Scientist: The target is the universal stress protein UspA from Paracoccaceae, possibly a single domain of it: MYRKIVFPVDLTHIDQLARALQTAIDLALHYKAEICFLGVTGTAPSAIARTPHDYENKLAAFASEQGLAHGLTTSFKACLSHDPTIDTDKTLLAAIEELGGDLVVMQTHAPQALDYVWAGHGDTIAARSQASVFLVR

The starting binder is a nanobody: EVQLVESGGGVVQPGGSLRLSCAASGSISSFDIMAWYRQAPGKQRELVALITLGGNINSADSVKGRFTISRVNAKDTVYLQMNSLRPEDTALYYCYMEKVYDGEIINYWGQGTLVTVSS

The two are predicted to dock like this:
Amino acid sequence: MYRKIVFPVDLTHIDQLARALQTAIDLALHYKAEICFLGVTGTAPSAIARTPHDYENKLAAFASEQGLAHGLTTSFKACLSHDPTIDTDKTLLAAIEELGGDLVVMQTHAPQALDYVWAGHGDTIAARSQASVFLVR
Amino acid sequence: EVQLVESGGGVVQPGGSLRLSCAASGSISSFDIMAWYRQAPGKQRELVALITLGGNINSADSVKGRFTISRVNAKDTVYLQMNSLRPEDTALYYCYMEKVYDGEIINYWGQGTLVTVSS
């Protein structure tokens, strides 16, 4: 049924995404689908990465870890956002289409992480994407 | 090129313990993922445990609670502490390390060390 799952991830808040991540892993194992971990970063240094290149390497390593740990084919895409308050929906929608994802699994909010980068964007993705969308609460 | 050399394998009785060591010819702090795999006769190679540079650990369900992966950066060595060994743990154990360089995965395998669990 599904062949390519897109999982929007926030590397600074992985602990808050455990249910969504496990959901994506379980579905990928069931359908023998691959998972693409989709991240977004700005140009300024952050706690997780000093540069966009450093962020990309950390996202790649995270995707590899998940693939090795669960026996899954995984990939990643790091998107650069110049203004995350304005272009995050556009960036996410464009990336899903570019990746050819047929299912998006994402955490809708993270109550203990006020700066969760994908918070509140799931509604737009569900309304506007051609992909199936699984929003995890 | 980095070389990985495993040691510590041998013959042990059920319920016994072994500690495997994997010595790297270069700094293990440059690797993003370090792991142990095993291959029993006639079976596919399988992940036993991995540890990331950040300290995250994942272990196969079959070894959880019995095997512990660790690393000592100062010695450029990764360890697998194997407790409560069972006959089904008999296998050739391989060290694996990988790093991301320019978005590409570069990986290395050791030659393996044999663990035999029998009375």

How does it sit?

Colleague: Mostly along a helical stretch of the target from H53 to A69, numbering each chain sequentially. In the binder's CDR1, D32 rests on A61, and I33 on S64, E65 and L68. In CDR2, L50 meets L68 and A69, T52 meets E65, and N58 meets A69. In CDR3, V100 lies against N57, A60 and A61, while E98 hydrogen-bonds to S64 and D102 to H53. These structures and binding effects are all model predictions, and experiments might show something different.

Scientist: Each step changes the parent, meaning the best design so far. What does D102L do to the binder?

Colleague: It is predicted to be strongly deleterious, so the parent stays. The CDR3 aspartate hydrogen-bonds to the target's H53, whereas leucine only grazes N57. A hydrocarbon side chain cannot make that bond, which probably explains the loss.

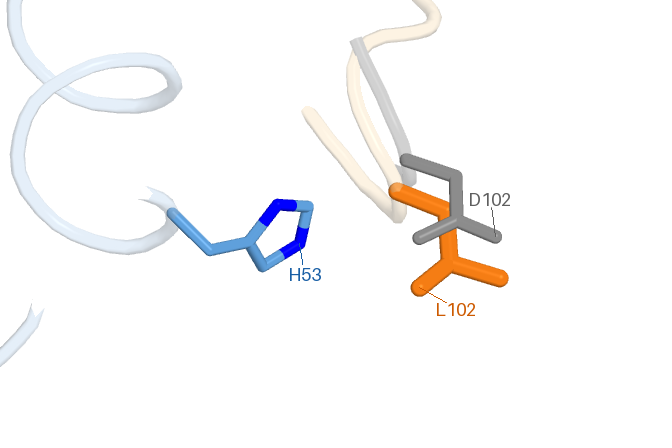
D102L beside target H53, with the old side chain gray, the new one orange and target residues blue. Throughout, dashed lines are the polar contacts of just the one model drawn; only those that persist from model to model count as bonds in the text.

Scientist: What about L50V, in CDR2?

Colleague: The modelled interaction gets much weaker, and the change is dropped. Leucine covers the target's L68 and A69. Shorter, β-branched valine may fail to reach this nonpolar patch, but the variant has no reliable placement to check that against.

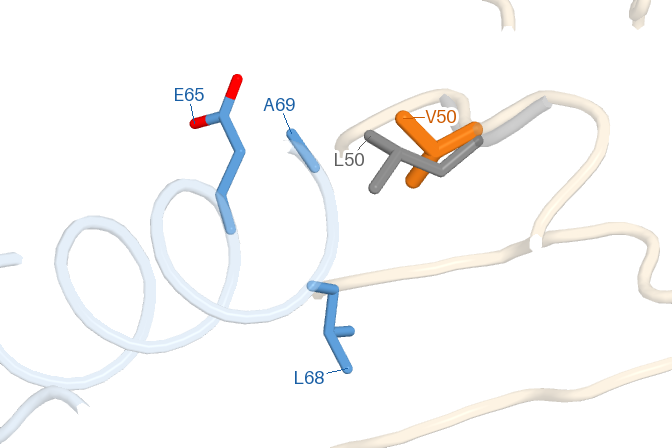
L50V overlaid on the parent's pose, with target E65, L68 and A69.

Scientist: And N56R, in the same loop?

Colleague: N56R is predicted to improve binding and becomes the parent. Asparagine hardly reaches the target's E65. Arginine lies against F62 and E65 and forms a salt bridge with the glutamate. Its length and positive charge seem well matched to this acidic spot.

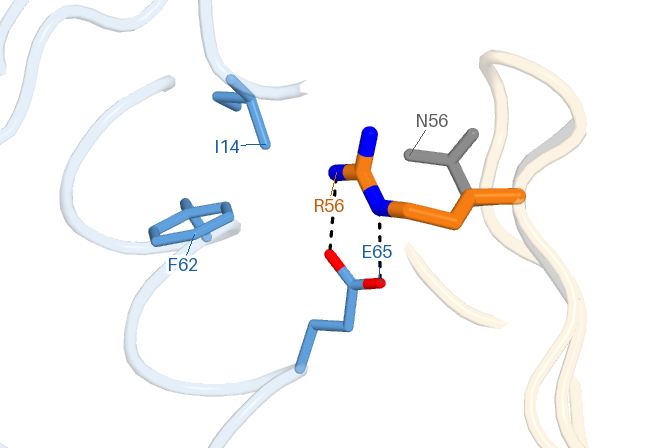
N56R with target I14, F62 and E65.

Scientist: What happens with R56N and I105E together?

Colleague: The pair is expected to reduce affinity sharply, so R56 stays. The reversal gives up the salt bridge and the F62 contact. In CDR3, E105 gains a hydrogen bond to the target's S64, which isoleucine only brushes, but the pose shifts and binder V100 loses N57. Losing arginine probably contributes, though I105E may also do harm.

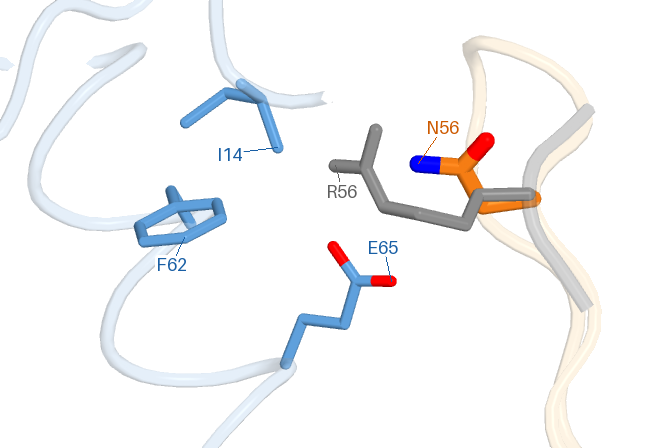
R56N with target I14, F62 and E65.

Scientist: How do I33L and E98Y fare?

Colleague: They are predicted to be highly damaging and are discarded. In the parent, I33 spans the target's S64, E65 and L68, and E98 bonds to S64. The variant's position is too uncertain to assign contacts. Differently branched leucine or bulky tyrosine could spoil the fit, and the step cannot separate them.

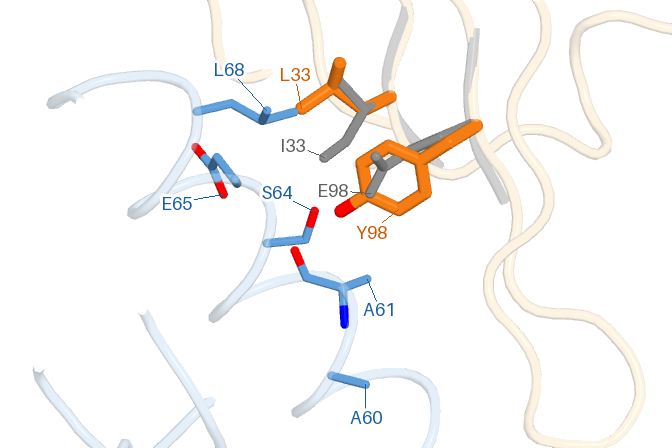
E98Y and I33L overlaid on the parent's pose, with target A60, A61, S64, E65 and L68.

Scientist: And R56G with Y96E?

Colleague: These are predicted to impair binding severely, leaving the parent in place. Glycine removes the side chain that pairs with the target's E65. At the base of CDR3, glutamate replaces a tyrosine that lightly touches nonpolar L68. Either could be costly, and no dependable pose emerges to say more.

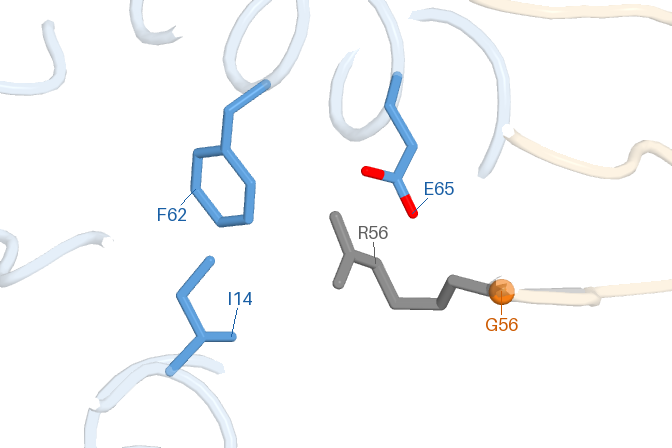
R56G overlaid on the parent's pose, with target I14, F62 and E65.

Scientist: What does D32G do in CDR1?

Colleague: The modelled interaction gets far weaker, so it is not kept. Aspartate rests on the target's A61, which glycine scarcely touches. Other contacts rearrange: binder L47 gains L68 and V100 gains F76, while I33 loses L68, L50 loses A69 and R56 loses F62. Glycine's flexibility may unsettle the loop and the way the binder sits.

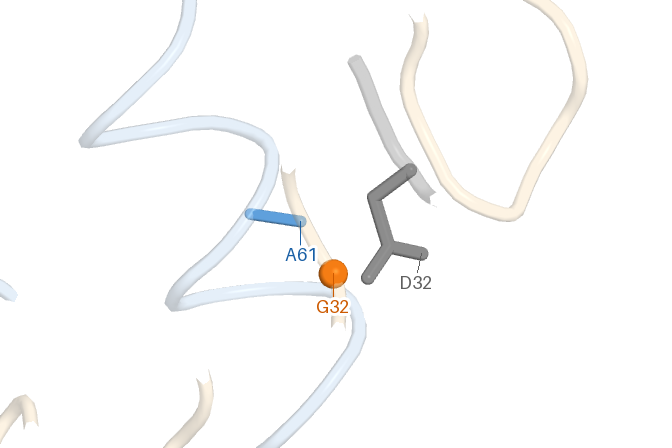
D32G with target A61.

Scientist: What about V100I and Y101V, in CDR3?

Colleague: The pair is predicted to be beneficial, and both carry forward. I100 covers the same target residues as valine, N57, A60 and A61. V101 just brushes N57, where tyrosine has no lasting contact. Isoleucine's extra carbon may fill the space over the alanines better, but either change could be responsible.

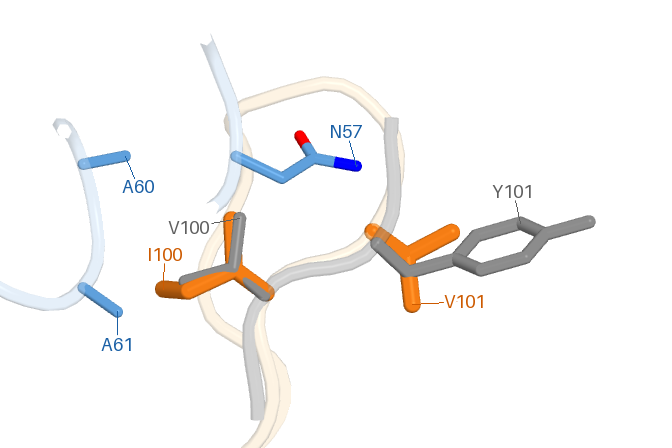
V100I and Y101V with target N57, A60 and A61.

Scientist: And M34T with G103A?

Colleague: Together they are expected to enhance affinity, and both join the parent. In CDR3, A103 keeps glycine's backbone hydrogen bond to the target's N57 and adds contact with E56 and F76. A methyl group against an aromatic ring is a plausible gain. Neither residue at CDR1 position 34 steadily touches the target, though an indirect contribution remains possible.

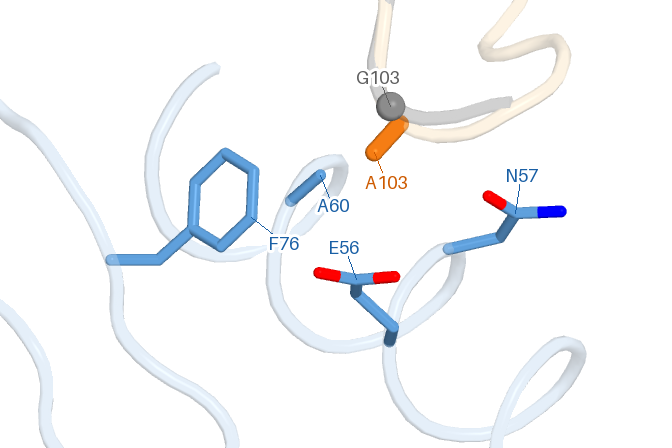
G103A with target E56, N57, A60 and F76.

Scientist: What comes of T52L and A103L?

Colleague: They are predicted to be very damaging and are set aside. L52 meets the target's E65 as threonine does. L103 retains alanine's contacts and also presses on N57, while binder R56 loses its packing against E65. The larger side chains may crowd the interface, but the contacts do not clearly explain so large a drop.

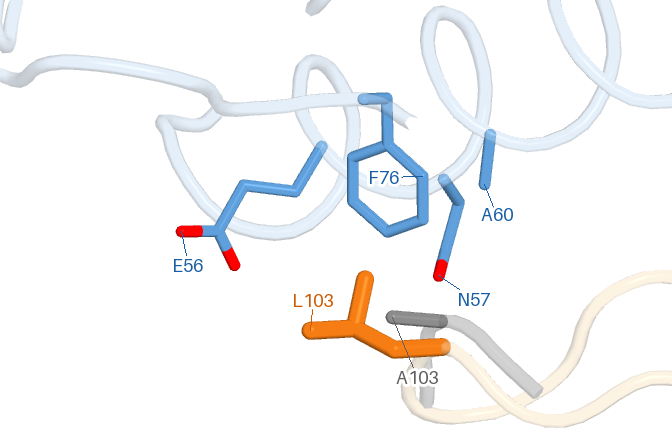
A103L with target E56, N57, A60 and F76.

Scientist: How about I33T with D102N?

Colleague: This step is predicted to be neutral, and the parent is retained. T33 only skims the target's E65 and L68 and leaves S64. Binder N58 also loses a hydrogen bond it makes to E65 in the parent. N102 bonds to and rests against H53 just as aspartate does, suggesting that charge is unnecessary there, although the two changes could offset each other.

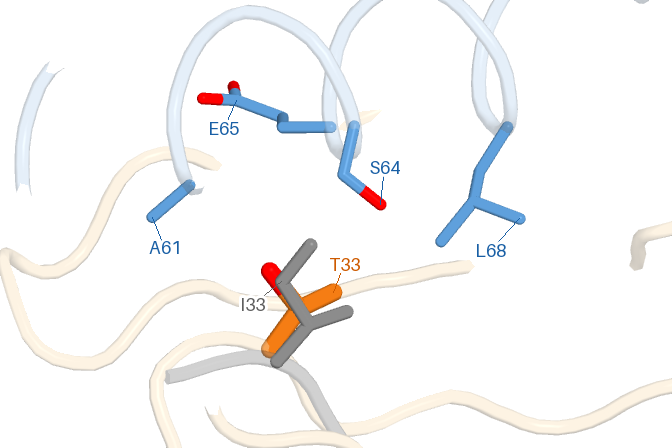
I33T with target A61, S64, E65 and L68.

Scientist: And I33V with R56K?

Colleague: The modelled interaction gets weaker, so neither is adopted. Of isoleucine's target contacts, valine keeps only L68. Lysine preserves the salt bridge to E65 without arginine's packing, and binder N58 loses its bond to E65. Since the previous step tolerates similar losses at 33 and 58, I suspect the lysine, but neither change is tested alone.

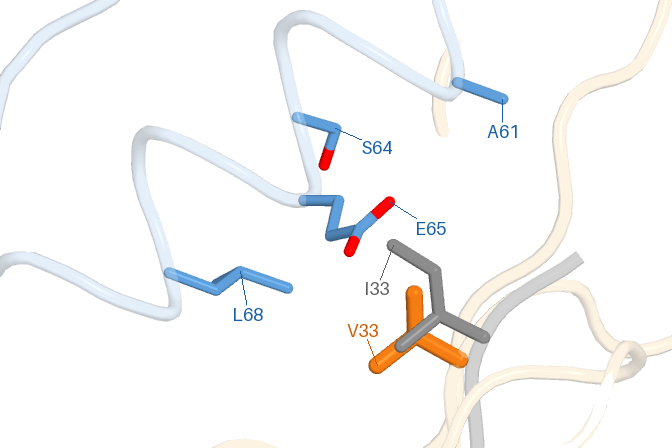
I33V with target A61, S64, E65 and L68.

Scientist: What do Y96V and D102E do?

Colleague: They are predicted to impair binding greatly, and the parent stands. V96 loses tyrosine's light touch on the target's L68, while E102 keeps both the bond and the packing with H53. The contacts explain little. Glutamate's extra length might strain CDR3, or tyrosine might support the loop.

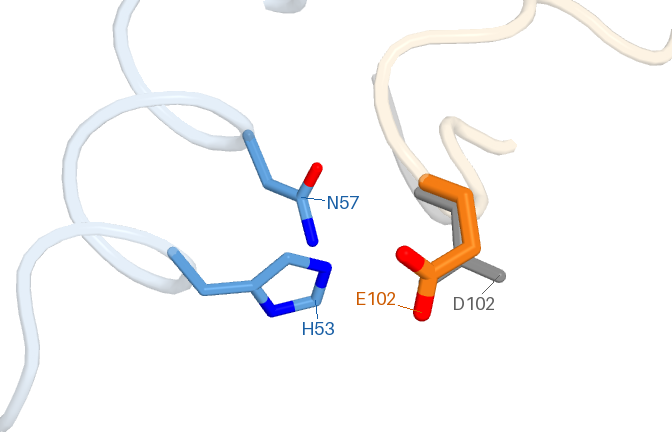
D102E with target H53 and N57.

Scientist: What about D32V with E98N?

Colleague: The combination is predicted to be strongly deleterious and is not taken up. V32 still rests on the target's A61, and N98 still hydrogen-bonds to S64. With the same partners before and after, the cause is unclear.

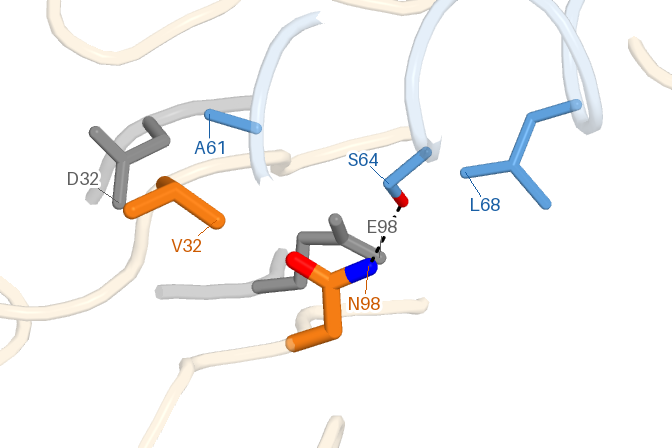
E98N and D32V with target A61, S64 and L68.

Scientist: And I100Q?

Colleague: It is expected to reduce affinity markedly, so isoleucine stays. I100 covers the target's N57, A60 and A61, and the glutamine variant cannot be placed with confidence. The alanines' methyl groups offer an amide no bonding partner, so a compact nonpolar side chain probably suits them better.

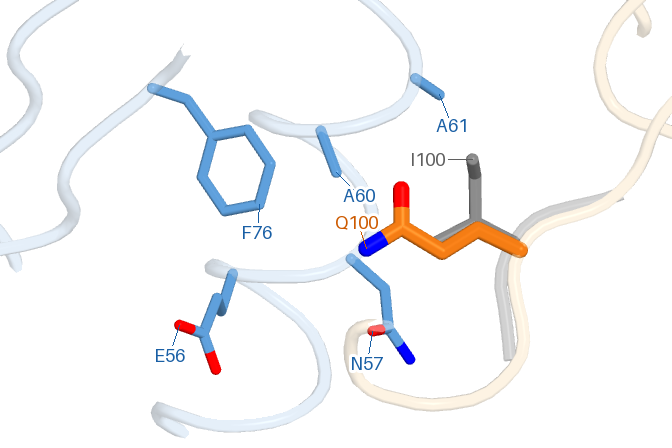
I100Q overlaid on the parent's pose, with target E56, N57, A60, A61 and F76.

Scientist: What does E98L do?

Colleague: It is predicted to be tolerated, with no clear gain, so the parent keeps glutamate. Leucine trades the hydrogen bond to the target's S64 for packing against it. That bond therefore looks dispensable when other contact replaces it.

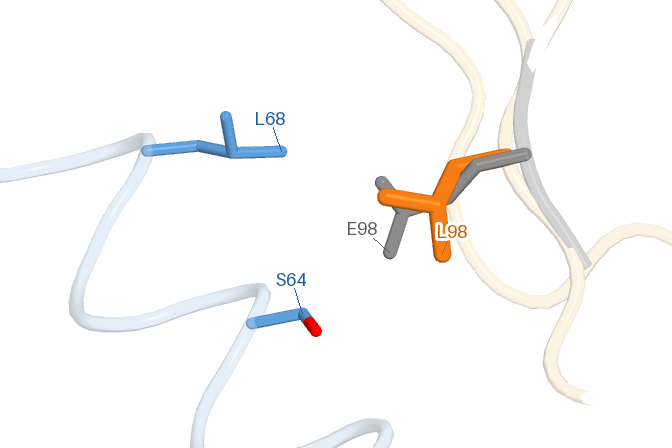
E98L with target S64 and L68.

Scientist: And L50R with I100L?

Colleague: The modelled interaction gets much weaker, and both are dropped. In the parent, L50 meets the target's A69, and I100 covers N57, A60 and A61. The variant has no trustworthy pose. Arginine would bring charge to a nonpolar patch, and leucine lacks the β-branch of valine and isoleucine, so either might be at fault.

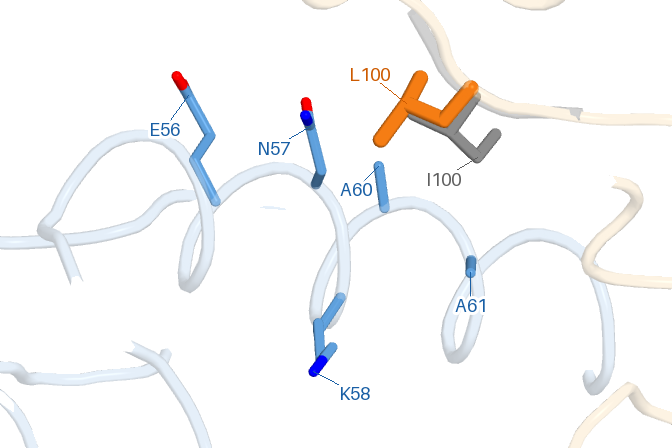
I100L overlaid on the parent's pose, with target E56, N57, K58, A60 and A61.

Scientist: Which design comes out best overall?

Colleague: The one carrying M34T, N56R, V100I, Y101V and G103A: EVQLVESGGGVVQPGGSLRLSCAASGSISSFDITAWYRQAPGKQRELVALITLGGRINSADSVKGRFTISRVNAKDTVYLQMNSLRPEDTALYYCYMEKIVDAEIINYWGQGTLVTVSS

Its predicted binding is far better than the starting design's, and its interface is modelled with confidence.

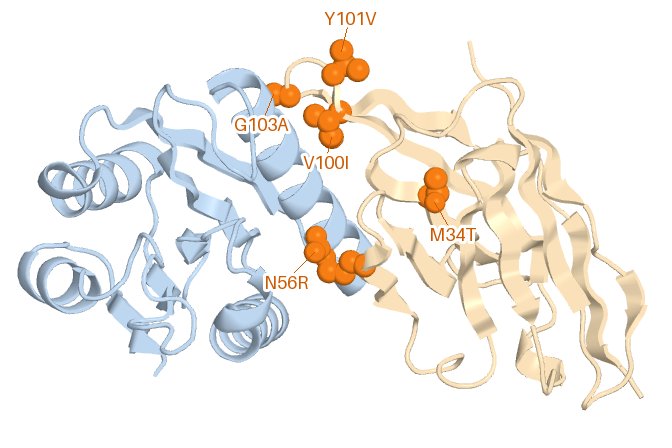
The whole final complex, with the target pale blue, the binder pale orange and side chains that differ from the start as orange spheres.

Scientist: So what does this target want from a binder?

Colleague: The predictions favor nonpolar cover along the helix, with polar partners at particular spots. On the binder, that means leucine at 50 against the target's A69, and a β-branched hydrophobic residue at 100 over A60 and A61. Alanine at 103, beside E56 and F76, belongs to the best design too. Target E65 favors arginine at 56, with T52 and N58 alongside, and H53 favors a short hydrogen-bonding residue at 102, aspartate or possibly asparagine. Keep D32 on A61. There is some latitude around S64 and L68, where 98 accepts leucine and 33 accepts threonine, at least alongside D102N.

The single changes argue against glycine at 32, valine at 50, glutamine at 100 and leucine at 102. Paired changes add less certain warnings about replacing Y96 or R56 and about more bulk at 52, 98 or 103. Keeping or adding a contact does not by itself ensure better predicted binding.